# Fitting a nanobody to a Dyella response regulator

A glutamate stands on a helix of our target, a response regulator from Dyella, one turn away from a phenylalanine. Charge and grease sit side by side here, with strands and another helix close by.

The target sequence: MKTVLLVDDNRDVLEVTAFMLEDAGYEVVAAHSSEQALQVASVRPDIGVVVTDLNLKQGMSGIEMGKAMHDEGLKCPMIVMSGDCEPPWEELQSWMRYLPKPFDRKTLLAAITEHA

The starting binder, a nanobody of 125 residues: DVQLVESGGGLVQPGGSLRLSCAASGFTFSDYEMGWFRQAPGKEREFIGAITLVLGLTVYAVSEKGRFTISRDNSKNTLYLQMNSLRPEDTAVYYCAASEIFGVGRLFEYVVDYWGQGTLVTVSS

In silico complex, binder last:
């Protein structure tokens, strides 16, 4: 069973998304800030995929956070979610996939399965 | 300054019920995910279940599904565990836990900010 690190500063969305992933058979750790997410990544070698919002209001963006995690040794795939009209293509790394909002459960789960 | 104090443990016969409480102080209770763990003699601590802070969603360990119910009362800063149909295998020290990071299942243990000291539940004839 793969462990998902889920990051979103909107706590309502965080809880709903975490339970959707758990219902699909994933183990989930959910953080509401880049700082919390980095803390989790530093002590969790079993994280197999990171799913993050691009805009995390305080601290790093989801992309900046993912680069920091990768530099610290967490070499797993990452899904970056955003409602922005234009993806930041030049900032995306080879292990990152962009997922535009809005998306349904099927689309999120397919992205995790195909990318991870 | 932070305290999680479990109560309600004791001796109960097989098939019986107990309600555990966890009184919290020293932090903003409504900002934390809360959960229950237990540790039987000679065994590793195991996750029972957790309840989220905003939506009140619950998750339970598969083995405990249907017998245990977690609830919280933010007005009393109290977490509850209702245990029904108790069996001798449920004998353990039960721990309350609190975290700002939401972890599902065994991963919650690794993100816990505060642990209680535990309350003993003994299920025996």
């Amino acid at each position: 069973m793969k462990t998902v690190l889920l990051v979103d500063d909107n706590r309502d969305v965080l809880e709903v998304t975490a339970f959707m992933l758990e219902d699909a058979g994933y183990e989930v750790v959910a953080a509401h800030s880049s700082e919390q997410a980095l803390q989790v990544a530093s002590v969790r070698p079993d994280i197999g995929v990171v799913v993050t919002d691009l805009n995390l209001k305080q601290g790093m963006s989801g992309i900046e956070m993912g680069k920091a995690m990768h530099d610290e040794g967490l070499k797993c795939p990452m899904i970056v979610m955003s409602g922005d009209c234009e993806p930041p293509w030049e900032e995306l790394q080879s292990w990152m996939r962009y997922l535009p909002k809005p998306f349904d459960r099927k689309t999120l789960l397919a992205a995790i399965t195909e990318h991870a | 300054d932070v305290q999680l104090v479990e109560s309600g443990g004791g001796l109960v016969q097989p098939g019986g019920s107990l309600r555990l409480s966890c009184a919290a102080s020293g932090f903003t209770f409504s900002d934390y995910e809360m959960g229950w763990f237990r540790q039987a003699p000679g065994k590793e601590r195991e996750f029972i279940g957790a309840i989220t802070l905003v939506l009140g969603l619950t998750v339970y360990a598969v083995s405990e599904k249907g017998r245990f119910t977690i609830s919280r009362d933010n007005s009393k800063n109290t977490l509850y565990l209702q245990m029904n149909s108790l069996r001798p295998e449920d004998t353990a020290v039960y721990y309350c836990a609190a975290s700002e990071i939401f972890g599902v299942g065994r991963l919650f243990e690794y993100v816990v900010d505060y642990w209680g000291q535990g309350t003993l539940v003994t299920v025996s004839s």

All structures and binding effects below are computed predictions, and none is an experimental finding. Residues are numbered sequentially along each chain, without an antibody numbering scheme. Each round makes replacements in the running best, within the binding loops CDR1, CDR2 and CDR3.

Round 1. The replacements are L to R at position 53 in CDR2 and R to K at position 106 in CDR3. The starting binder has no reliable pose, so neither old residue has known contacts. In simulations of the complex, this variant is predicted to bind less favorably than the running best. It cannot be placed reliably either, leaving the loss unexplained.

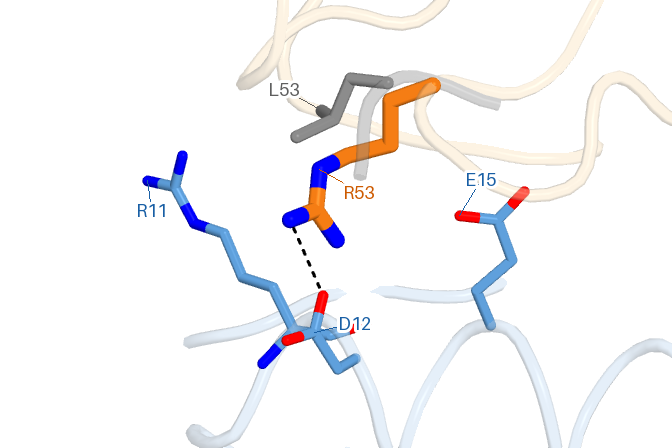
L to R at binder position 53, with the old side chain gray, the new one orange, and target R11, D12 and E15 blue. These views use one predicted model apiece and draw its polar contacts as dashes; some don't hold up in repeat predictions, and the text doesn't count them.

Round 2. This round combines L to M at position 53 with three CDR3 replacements: I to V at 101, G to P at 103 and Y to H at 110. The binder carrying them is predicted to underperform the running best. Its placement is uncertain, and no single replacement can be blamed.

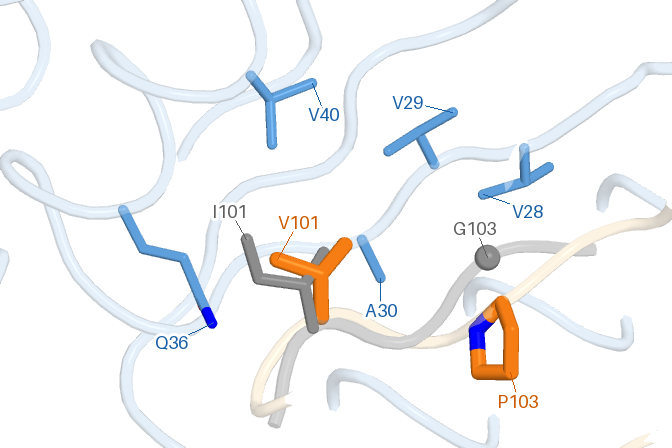
I to V at position 101 and G to P at 103, with target V28, V29, A30, Q36 and V40.

Round 3. Next come V to Y at position 59 in CDR2 and V to M at position 104 in CDR3. The pair appears inconsequential for predicted binding. Larger side chains here bring no settled pose, and the start remains the running best.

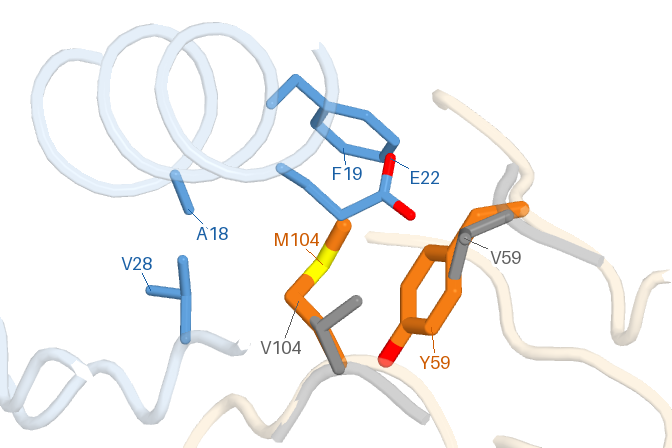
V to Y at position 59 and V to M at 104, with target A18, F19, E22 and V28.

Round 4. Now V to M at position 104 is tried alone. The modelled variant binds about as favorably as the running best and is not kept. This suggests that neither replacement in round 3 matters much while the binder lacks a defined pose.

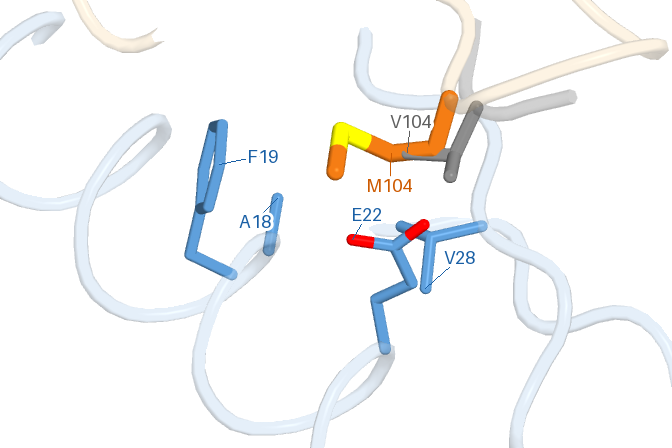
V to M at position 104, with target A18, F19, E22 and V28.

Round 5. L to R at position 107 puts a positive charge in place of a hydrophobic CDR3 side chain. This binder falls short of the running best in predicted binding. Losing the nonpolar surface may be the cost, though there are no dependable contacts to confirm it.

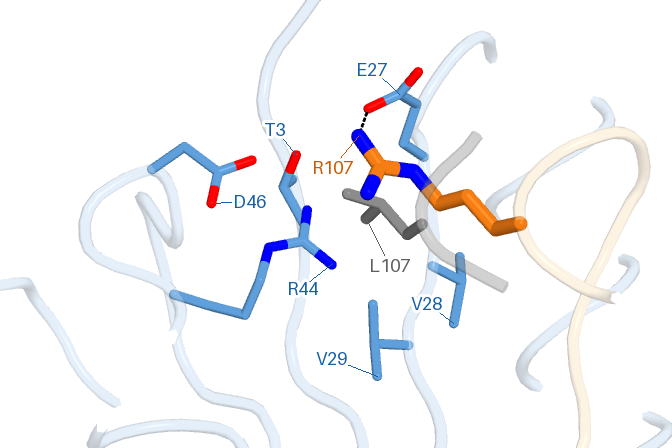
L to R at position 107, with target T3, E27, V28, V29, R44 and D46.

Round 6. L to I at position 55 in CDR2 keeps the side chain's size but moves its branch nearer the backbone. The replacement appears detrimental to computed binding. With both poses uncertain, the cause stays open.

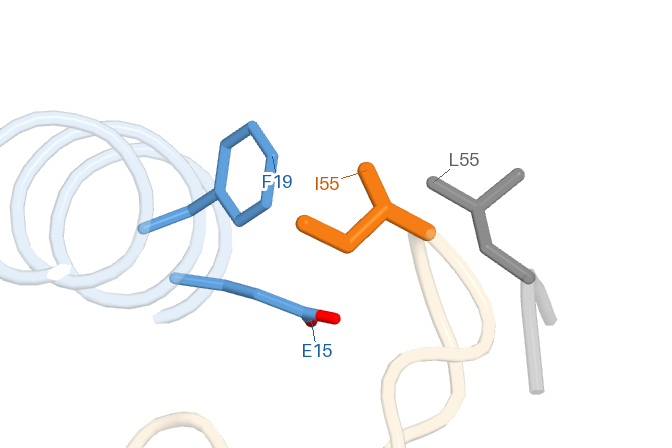
L to I at position 55, with the old binder laid onto the new pose beside target E15 and F19.

Round 7. F to L at position 102 trades a CDR3 aromatic ring, whose contacts are unknown, for a smaller aliphatic group. The variant is predicted to bind more favorably and becomes the running best. The complex now has a credible pose, in which binder L102 rests against target E15 and A30 and forms a backbone-to-backbone hydrogen bond with A30. The smaller side chain probably lets the loop approach that strand closely enough to pair with it.

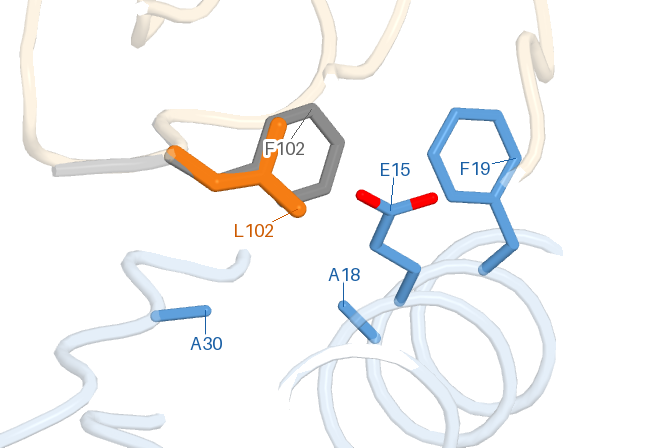
F to L at position 102, with target E15, A18, F19 and A30.

Round 8. The replacements are L to T at position 55 and L to N at position 107. Binder L55 lies against target D12 and E15, its backbone hydrogen bonding to E15, while L107 covers target E27, V28 and V29. The resulting binder is predicted to underperform the running best by a wide margin. The defined pose disappears, perhaps because shorter, polar side chains cannot supply the packing of one or both leucines.

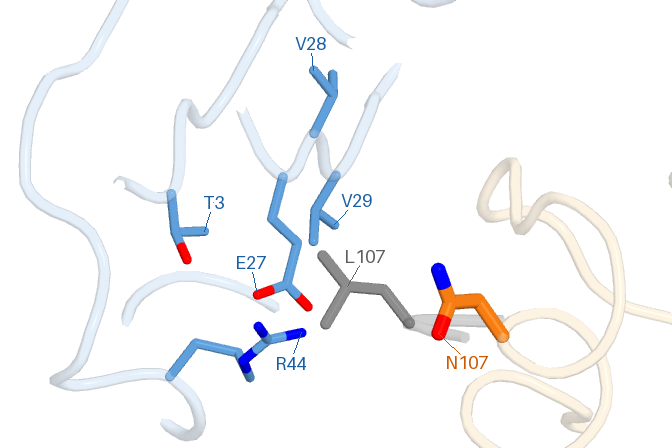
L to N at position 107, with target T3, E27, V28, V29 and R44.

Round 9. L to P at position 53 replaces a residue that leans on target R11 and makes a backbone hydrogen bond to target E15. The replacement appears highly beneficial to predicted binding and is carried forward. Proline loses that bond and only grazes E15, so the gain probably arises elsewhere. Binder D31 now forms a salt bridge with target R11, binder V104 meets target A18, and binder E33 no longer sits near the like charge of E15. The rigid ring may reshape CDR2 and reseat the binder.

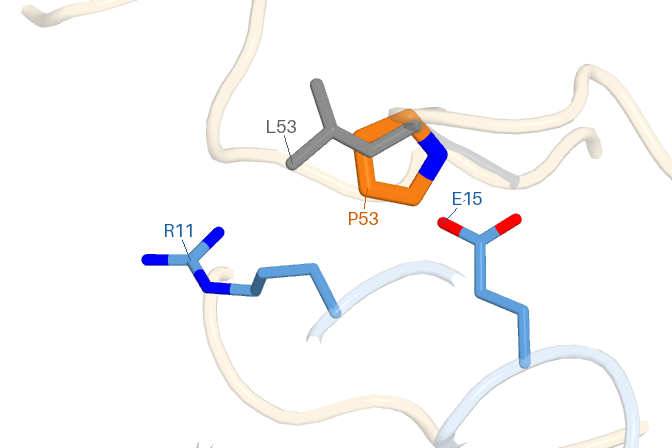
L to P at position 53, with target R11 and E15.

Round 10. Y to F at position 110 removes the hydroxyl from a tyrosine that just brushes target R44. In the modelled complex, this variant binds far less favorably than the running best. F110 packs against target V40, V43 and R44, and binder F108 gains contacts too. However, the salt bridge to R11 goes, as does the packing of binder T52 on target F19 and binder V54 on target D12. A snugger fit here seems to pull the binder away from the helix bearing those target residues.

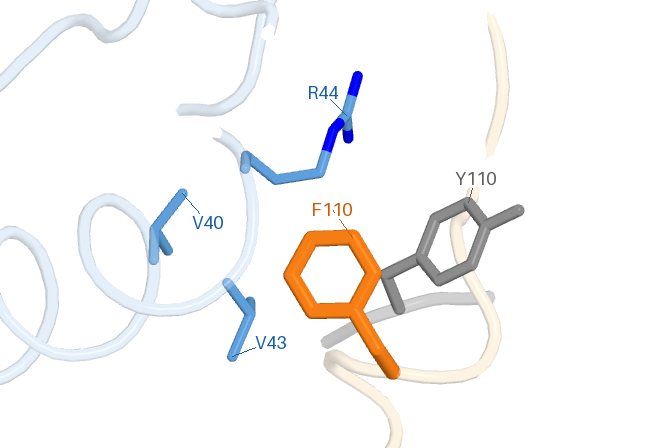
Y to F at position 110, with the old binder laid onto the new pose beside target V40, V43 and R44.

Round 11. CDR1 takes D to L at position 31, Y to S at 32 and E to Q at 33, alongside L to G at 107. D31 pairs with target R11, Y32 and E33 make no lasting contact, and L107 rests on target E27 and V28. This binder is expected to trail the running best badly. L31 hardly reaches R11 and G107 only skims V28 and V29. The lost salt bridge and leucine packing are both plausible causes, despite some new contacts elsewhere.

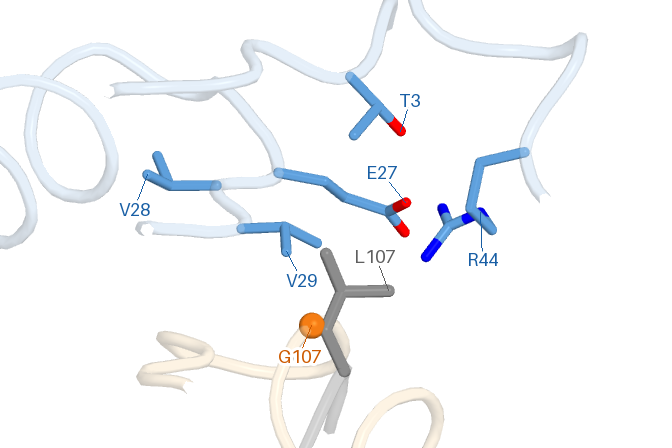
L to G at position 107, with target T3, E27, V28, V29 and R44.

Round 12. G to H at position 56 adds a side chain to a CDR2 residue in marginal contact with target E15. It appears to make little difference to computed binding and is not kept. Histidine touches E15 just as faintly, suggesting a position on the rim of the interface.

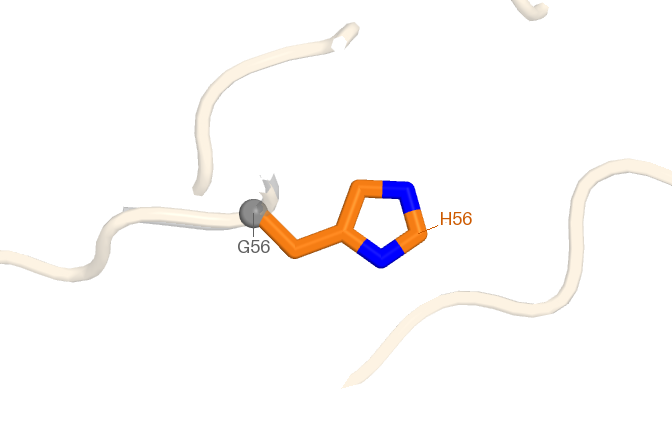
G to H at position 56, with no target residue near enough to draw.

Round 13. The replacements are L to I at position 102, which contacts target E15 and A30, and L to V at position 107, which contacts target E27 and V28. In simulations, the variant is predicted to bind more favorably, and it becomes the running best. I102 keeps the same partners and the backbone bond, V107 packs only against E27, and binder V54 loses its packing on target D12. These contacts do not explain the gain, though both new residues are beta-branched and may favor an extended backbone.

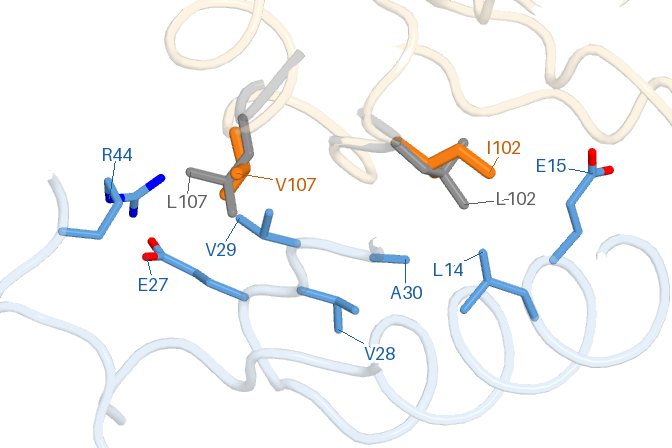
L to I at position 102 and L to V at 107, with target residues including E15, E27, V28 and A30.

Round 14. V to L at position 107 reverses half of the previous round, at the residue resting on target E27. The binder with leucine restored underperforms the running best in predicted binding. Yet L107 reaches target E27, V28 and V29, and binder E100 gains a salt bridge with target R11. Valine is preferred in this setting for reasons the contacts do not reveal.

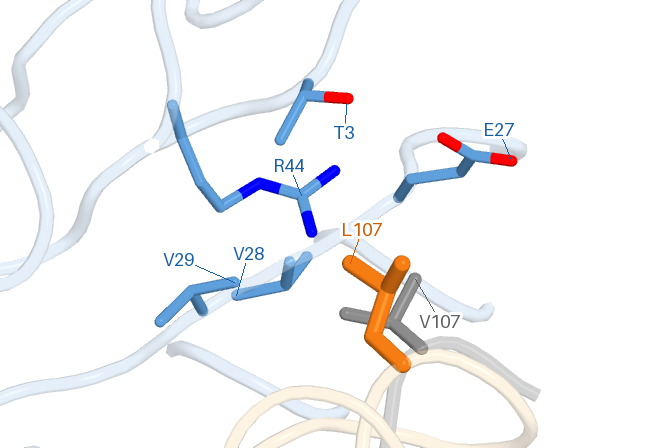
V to L at position 107, with target T3, E27, V28, V29 and R44.

Round 15. CDR3 takes E to H at position 100, V to M at 104, V to L at 107 and Y to T at 110. Beforehand, E100 grazes target H32 and Q36, V107 rests on target E27, and Y110 brushes target R44. V104 lies against target A18, F19 and E22, with a backbone bond to V28. The set appears beneficial to predicted binding and is carried forward. H100 packs against Q36, M104 trades the backbone bond for packing on V28, L107 spans target T3 and E27 through V29, and T110 hydrogen bonds to R44. The backbones of binder G105 and R106 also gain bonds to E22, although some packing on E15 and F19 shifts or is lost. The new polar contacts may drive the gain, but no replacement earns the credit alone.

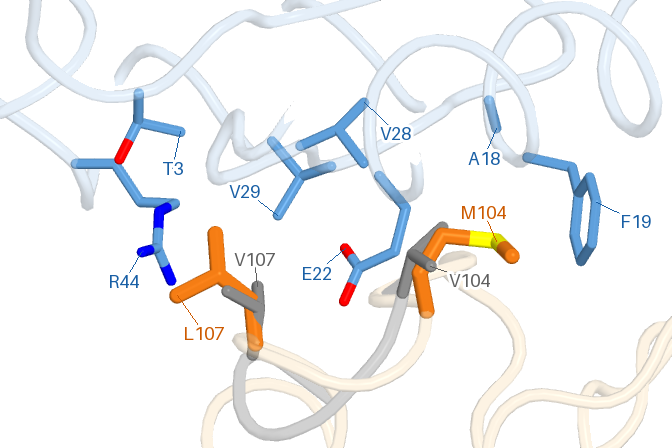
V to M at position 104 and V to L at 107, with target residues including T3, A18, F19, E22 and V28.

Round 16. The replacements are L to I at position 55, L to V at 57, G to S at 103 and T to H at 110. The two CDR2 leucines together cover target D12, E15 and F19, G103 lightly touches target E22 and V28, and T110 bonds to target R44. The variant is expected to bind far less favorably than the running best. No trustworthy pose remains. Isoleucine at 55 is a suspect, given round 6, but any of the four could contribute.

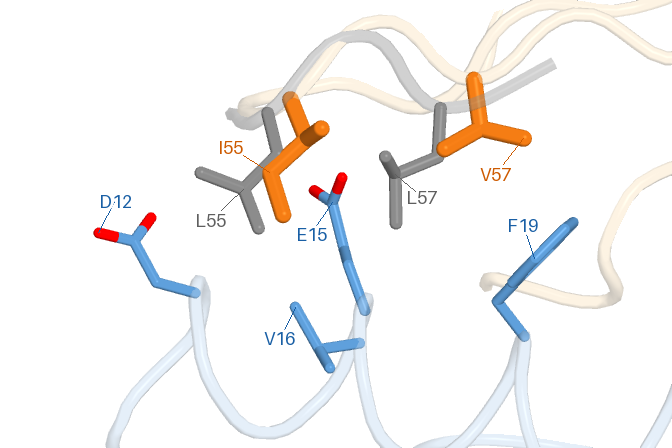
L to I at position 55 and L to V at 57, with target D12, E15, V16 and F19.

The best design overall comes from round 15. It has a confidently modelled interface and is predicted to bind far better than the start, from which it differs by P53, H100, I102, M104 and T110.

Its sequence: DVQLVESGGGLVQPGGSLRLSCAASGFTFSDYEMGWFRQAPGKEREFIGAITPVLGLTVYAVSEKGRFTISRDNSKNTLYLQMNSLRPEDTAVYYCAASHIIGMGRLFETVVDYWGQGTLVTVSS

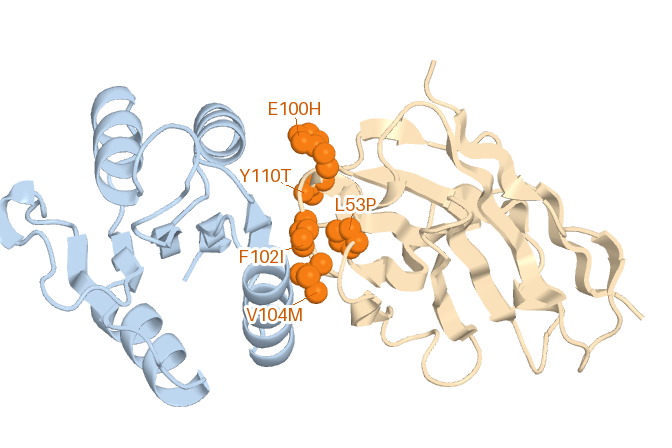
The whole final complex, with the target pale blue, the binder pale orange, and side chains that differ from the start as orange spheres.

What does this target want? The predictions favor a binder that meets its helix glutamates with hydrogen bonds. Target E15 takes them from binder T52 and the backbones of V54 and L55, while target E22 takes them from binder G105 and R106, the latter adding a salt bridge. Hydrophobic side chains at binder positions 57, 59 and 104 cover target F19. An acid at position 31 pairs with target R11, an arrangement that arrives with proline at 53.

Along the strands, the predictions favor leucine or isoleucine at binder position 102, its backbone paired with target A30, and an aliphatic residue at 107. Valine beats leucine there in a direct comparison, although the best design carries leucine. At 110, a hydroxyl-bearing side chain seems to suit target R44. The models disfavor phenylalanine at 102 or 110, isoleucine at 55 and arginine at 107, along with extra local packing that costs contacts across the rest of the interface.